# Nanobody edits at a leucine-bearing loop of a DUF2098 protein

A leucine flanked by two acidic residues stood out in a loop of the target, a DUF2098 domain-containing protein from Methanobacteriales. All structures and binding outcomes described here were computed, and none was measured.

Target sequence: MDISSQLVLLEGKDVIFKWGEDGRQLEGKITKIHGKHNAFTAEYYDPELDAGAGTLVSFTNVARIDGNLVVFKK

Starting nanobody (VHH): QVQLVESGGGSVQAGGSLRLSCAASGNILSFNVVGWFRQAPGKEREGVAALLLGSGTTYYADSVKGRFTVSLDNAKNTVYLQMNSLKPEDTALYYCAAIRRREIKGILKPSQYDYWGQGTQVTVSA

Structure prediction before any mutation:
Amino acid sequence: MDISSQLVLLEGKDVIFKWGEDGRQLEGKITKIHGKHNAFTAEYYDPELDAGAGTLVSFTNVARIDGNLVVFKK
Amino acid sequence: QVQLVESGGGSVQAGGSLRLSCAASGNILSFNVVGWFRQAPGKEREGVAALLLGSGTTYYADSVKGRFTVSLDNAKNTVYLQMNSLKPEDTALYYCAAIRRREIKGILKPSQYDYWGQGTQVTVSA
């Protein structure tokens, strides 16, 4: 199953975001898939910046998905 | 020395929209973060939204999430705050602020910000 199809299945679900294979992991949620723009909205609490992120991520910035683990290219 | 100037404030009825602008006199990309803050009469200044300029990641206070969007127009050297579904509780003096340094302990905390605009008034009537 390709990345775009896997992301659609994760819409509204709790996920783990990881920034590169050696980067930090944060719990969050994919709140909306923007299929027309090949992007999604990621929401997570960023403990280093002490604030909630709500940012748009391109599908092309996703390196792989493993269940509920979403790994970004960095 | 880089200066920040807000514009776009005004009066609007509840449910309306406004877009605030934060224009920089120098290169806005020299900053690490641009943030929006607000202060209502009798209240402390509070963080509303912030943009981490390197990554493009955006952060929001819970009270405005889903209604406000921060964005960068690099060509115009300007950061915007799009405010939709405005409520009377959003009435405040709105400030643009910025951080140049990389180390940040709270991206929506006013004490972290070194550069400040003079503010633009937003008034939302019931």

Numbering runs sequentially along each chain, without an antibody scheme. That leucine, target L49, lay against binder Y59 in CDR2 and I104 and I107 in CDR3. Binder T58 and Y60 formed backbone hydrogen bonds with target G54 and G52, respectively, while binder K65 and K109 made salt bridges with target E43 and D50. Each round edited the best design so far, called the incumbent.

## Round 1: K105N

Binder K105, in CDR3, only grazed target E48, L49 and D50. With asparagine there, the design ranked worse and was dropped. N105 made no lasting target contact. The lysine's positive charge may have complemented this acidic stretch even without close contact.

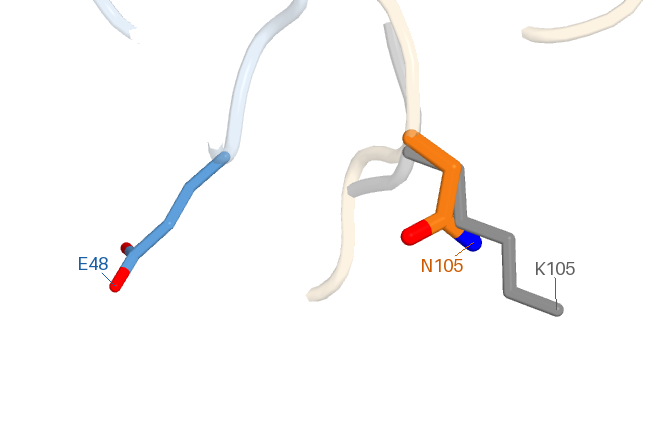
K105N beside target E48, with the old side chain gray, the new one orange and the target blue. Here and below, any dashes link polar atoms that lie close in one sampled model; a bond that most other predictions lack is treated as absent in the text.

## Round 2: L52M + G56Q

In CDR2, binder L52 had brushed target L49, and binder G56 had brushed target T55. The pair ranked worse than the incumbent. M52 settled against L49 while Q56 stayed marginal, but binder Y59 lost its packing with target D46, and Y60 its backbone bond to target G52. Either replacement may have nudged the neighboring strand out of place.

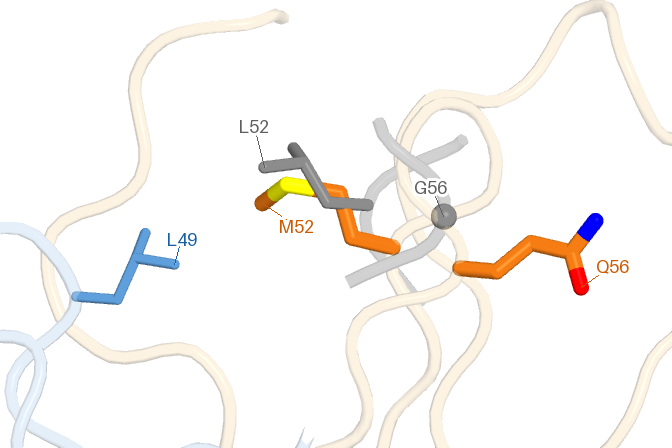
L52M + G56Q, shown with target L49.

## Round 3: I107F

Binder I107 held target L49 through both side-chain packing and a backbone hydrogen bond. Phenylalanine ranked far worse, and the complex could not be modelled reliably. The ring probably fitted poorly where the backbones had to meet closely.

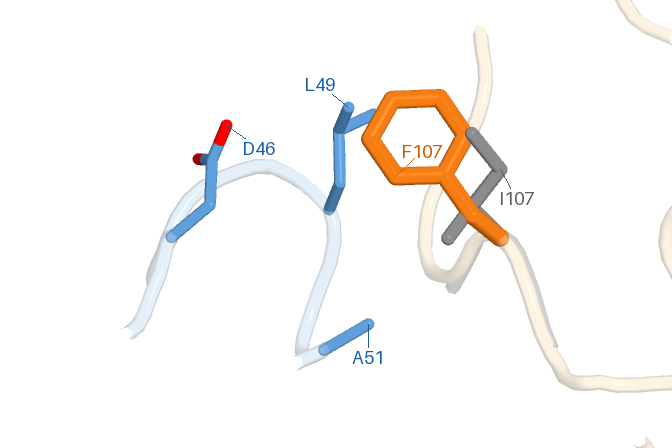
I107F laid onto the incumbent's pose, near target D46, L49 and A51.

## Round 4: L52R + T57V

Binder L52 had lightly touched target L49, and T57, also in CDR2, had rested against target T55. This combination ranked worse. Its placement on the target was uncertain, so contacts could not explain the result or separate the edits.

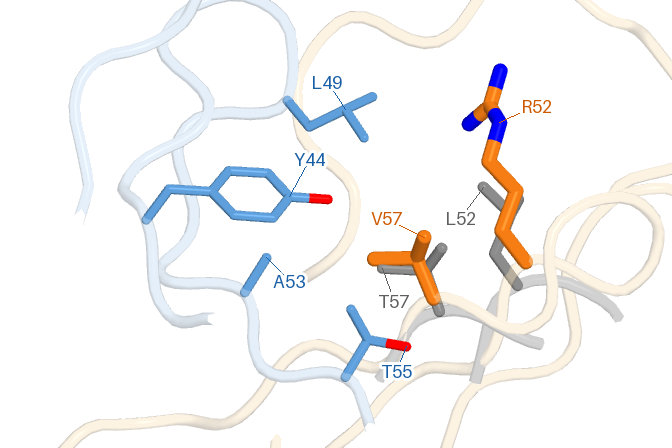
L52R + T57V with target Y44, L49, A53 and T55.

## Round 5: T57K + L108F

These edits enlarged binder T57, which lay against target T55, and CDR3 residue L108, which covered target A51. The variant ranked far worse and had no dependable binding arrangement. Crowding at either position was a plausible cause.

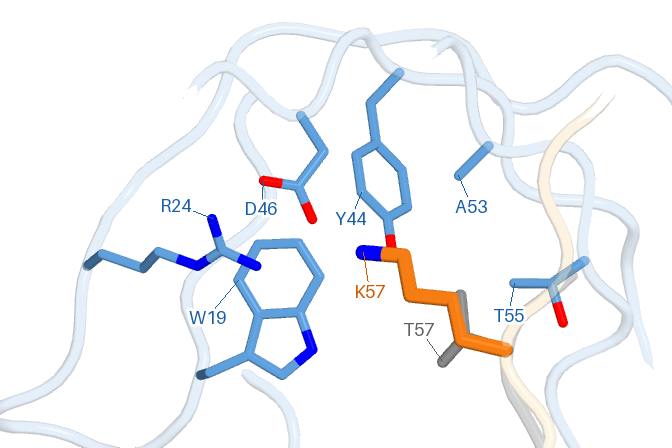
T57K superimposed on the incumbent's pose, with target residues including Y44, D46, A53 and T55.

## Round 6: T58Q

Binder T58, in CDR2, paired backbone to backbone with target G54 and also reached that backbone with its side chain. Glutamine ranked better, and this design became the incumbent. Q58 kept the backbone pairing, gave up the side-chain bond, and gained packing against target T55 along with a hydrogen bond to it from its own backbone. The longer residue probably helped by engaging more of the target strand.

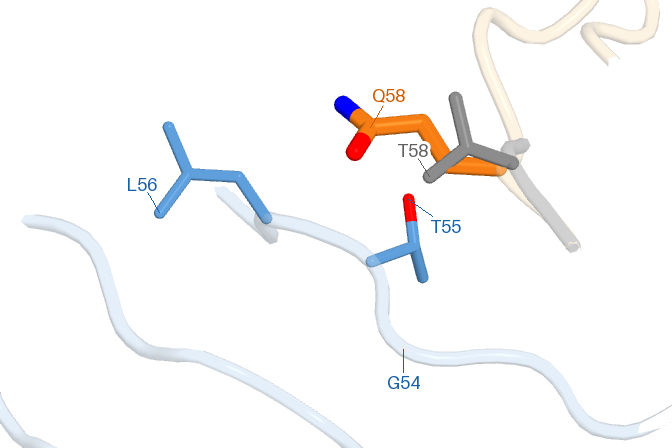
T58Q alongside target G54, T55 and L56.

## Round 7: L52Y + I107V

In the new incumbent, binder L52 and I107 both pressed against target L49, with I107 also bonded to its backbone. The edited design ranked far worse and could not be positioned with confidence. Enlarging one side chain while shortening the other may have spoiled the fit around L49, though neither edit was isolated.

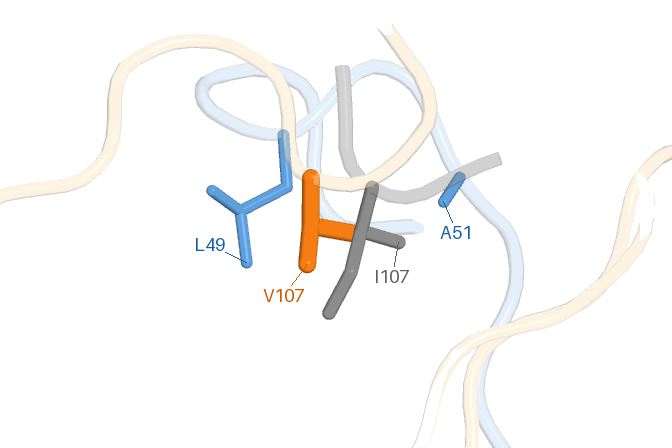
I107V beside target L49 and A51.

## Round 8: Q58N + G106M

Binder Q58 had engaged target G54 and T55, while G106 in CDR3 had skimmed target L49 and D50. The result ranked about the same, so the incumbent stayed. N58 kept only the G54 backbone bond, and M106 remained peripheral. Binder Y60 traded contact with target G54 for packing against G52 and A53 and a hydrogen bond to A53, while binder K109 lost its salt bridge. Gains and losses may have cancelled.

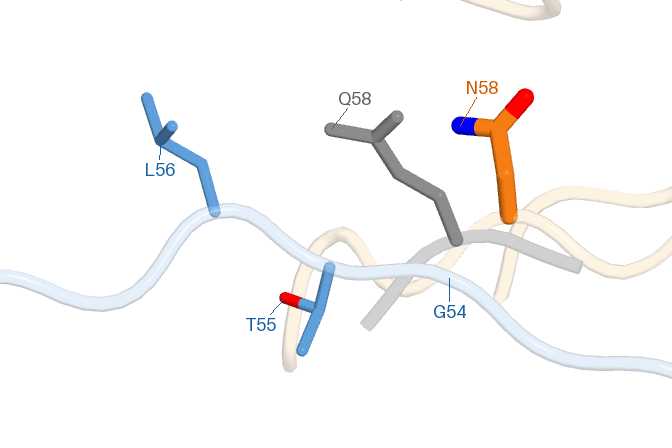
Q58N with target G54, T55 and L56.

## Round 9: I107R

Arginine replaced the binder isoleucine that gripped target L49 by side chain and backbone. It ranked far worse, leaving no trustworthy model of the complex. As with phenylalanine, a larger side chain seemed ill suited to this spot, despite the acidic residues nearby.

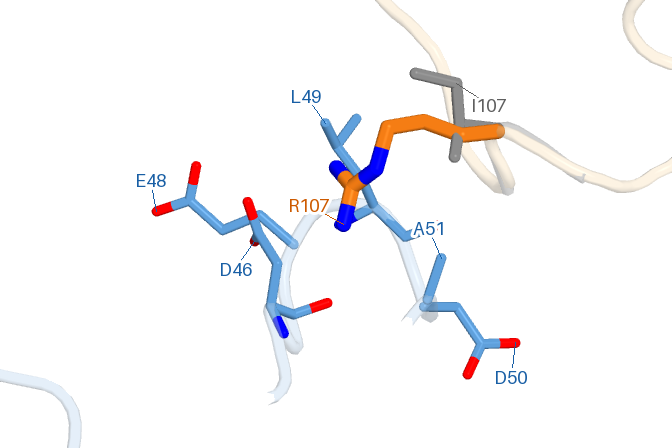
I107R laid onto the incumbent's pose, among target D46, E48, L49, D50 and A51.

## Round 10: T57L + I107P

Binder T57 had contacted target T55, and binder I107 had held target L49. Together the replacements ranked far worse, with no reliable placement. Proline restricts the backbone and lacks an amide hydrogen, so it could have disrupted pairing with L49, but T57L may also have contributed.

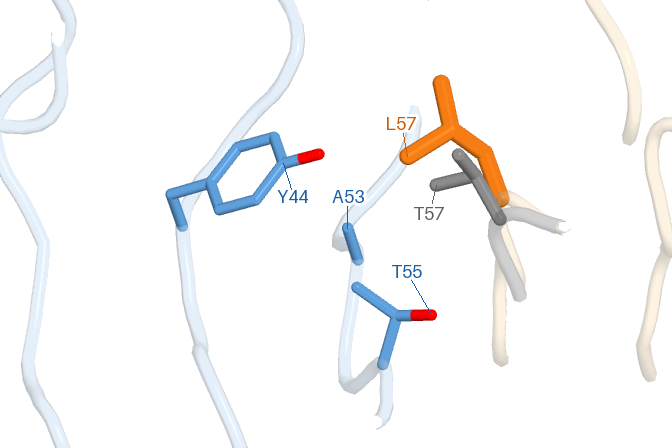
T57L superimposed on the incumbent's pose, near target Y44, A53 and T55.

## Round 11: L52D

Binder L52 had made a nonpolar contact with target L49. The change to aspartate ranked worse. D52 had no persistent target contact, binder Q58 lost its hold on target T55, and Y59 lost its hydrogen bond to target D46. A negative charge was probably a poor partner for a leucine surrounded by acids.

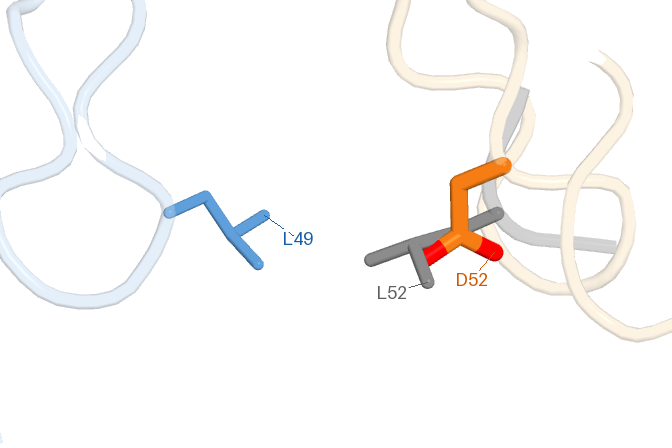
L52D beside target L49.

## Round 12: T57D + G106H

Binder T57 had leaned on target T55, whereas binder G106 had scarcely reached target L49 and D50. Against the incumbent, this pair ranked far worse. H106 gained packing and a hydrogen bond with D50, but binder K109 lost its salt bridge there. D57 only grazed T55, and binder Q58 stopped packing against it. Competition for D50, or added negative charge near an acidic site, may have outweighed the new contacts.

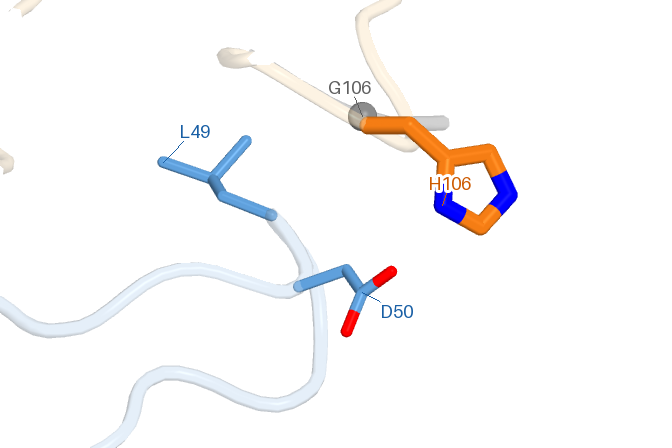
G106H with target L49 and D50.

## Round 13: Y59I

Binder Y59 had hydrogen-bonded to target D46 and spread across D46, L49, A51 and A53. Isoleucine ranked worse. It reached only the alanines, and neighboring contacts shifted: binder Q58 let go of target T55, while T57 exchanged packing there for a hydrogen bond and contact with target A53. Tyrosine's reach and hydroxyl likely suited this partly polar, partly nonpolar patch.

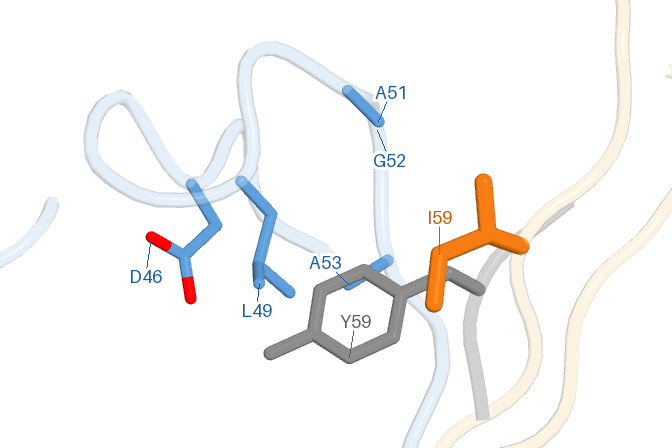
Y59I among target D46, L49, A51, G52 and A53.

## Round 14: L108I

Binder L108, which sat against target A51, was exchanged for its isomer. The design ranked far worse, and its binding geometry was unresolved. Since size and hydrophobicity hardly changed, side-chain shape probably mattered, as isoleucine branches closer to the backbone.

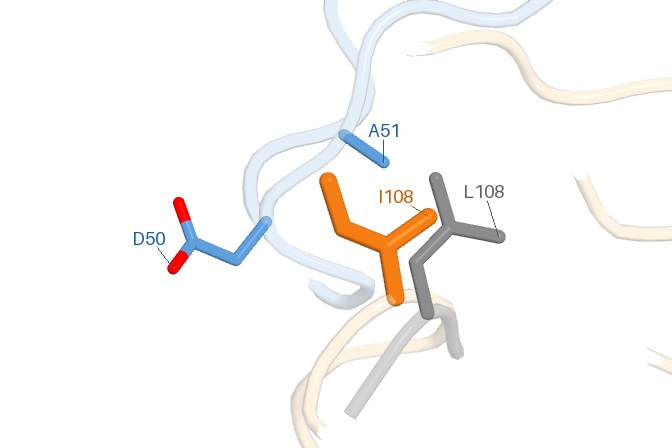
L108I near target D50 and A51.

## Round 15: Q58Y + K109R

Binder Q58 had contacted target G54 and T55, and K109 in CDR3 had formed a salt bridge with target D50. The pair ranked better, and both edits entered the incumbent. Y58 kept the G54 backbone bond and lay against G54 instead of T55, while R109 preserved the salt bridge. Binder T57 gained a hydrogen bond to target T55, and Y60 gained packing against target G52 and A53. Glycine leaves its backbone accessible to a flat ring, which may have helped, but arginine's share could not be separated.

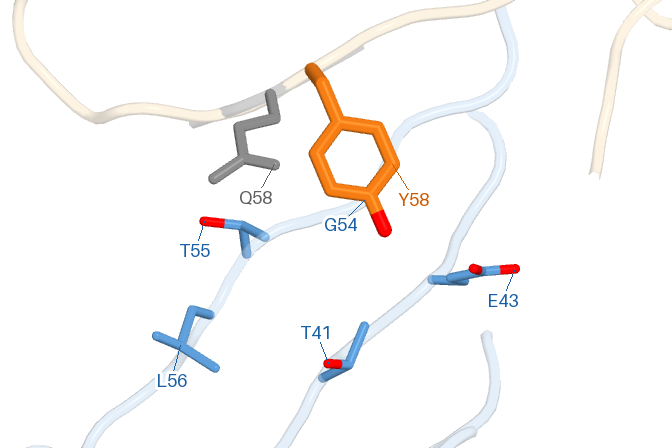
Q58Y with target T41, E43, G54, T55 and L56.

## Round 16: Y58T + E103G

Binder Y58 had covered target G54 and bonded to its backbone, while E103 in CDR3 had no stable target contact. The variant ranked far worse and was set aside. T58 recovered its original hydrogen bonds without the ring's packing, and G103 made no lasting contact. The latest gains at binder T57 and Y60 vanished even though R109 remained. This suggested a role for tyrosine, although glycine could also have loosened CDR3.

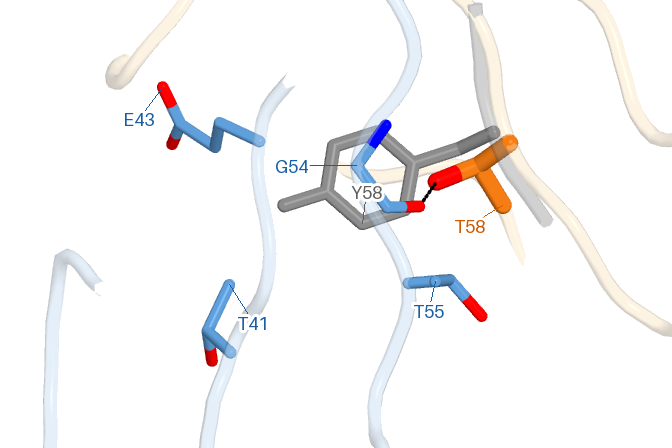
Y58T with target T41, E43, G54 and T55.

## The final design and the target's preferences

The best design came from round 15 and differed from the start by T58Y + K109R. It ranked far better than the starting nanobody, and its interface was predicted with confidence.

Final sequence: QVQLVESGGGSVQAGGSLRLSCAASGNILSFNVVGWFRQAPGKEREGVAALLLGSGTYYYADSVKGRFTVSLDNAKNTVYLQMNSLKPEDTALYYCAAIRRREIKGILRPSQYDYWGQGTQVTVSA

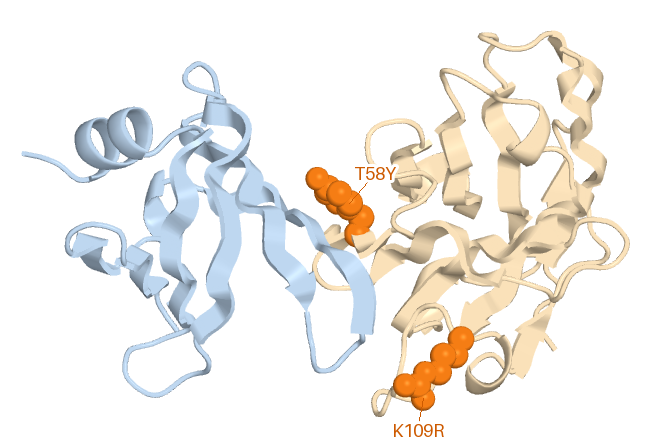
The final complex, with the target pale blue, the binder pale orange and the side chains changed by T58Y + K109R as orange spheres.

The predictions favored a binder that paired its backbone with target L49, G52 and G54 through positions 107, 60 and 58. Around target L49 and A51 they favored aliphatic side chains of particular shapes, with isoleucine at binder 107 and leucine at 52 and 108. Along the adjoining target strands, they preferred tyrosine at binder 59 to reach D46, and the best combination placed tyrosine at 58 over G54 and threonine at 57 against T55. Positive side chains at binder 65 and 109 met target E43 and D50. Binder Y60, K65 and I104 contributed contacts but were never varied, and T57 changed only alongside other edits.

The predictions disfavored large replacements for binder I107, isoleucine at 59 or 108, an acid at 52, and neutral asparagine in place of K105. They also weighed against designs that gained a local contact while disturbing the backbone pairing with the target.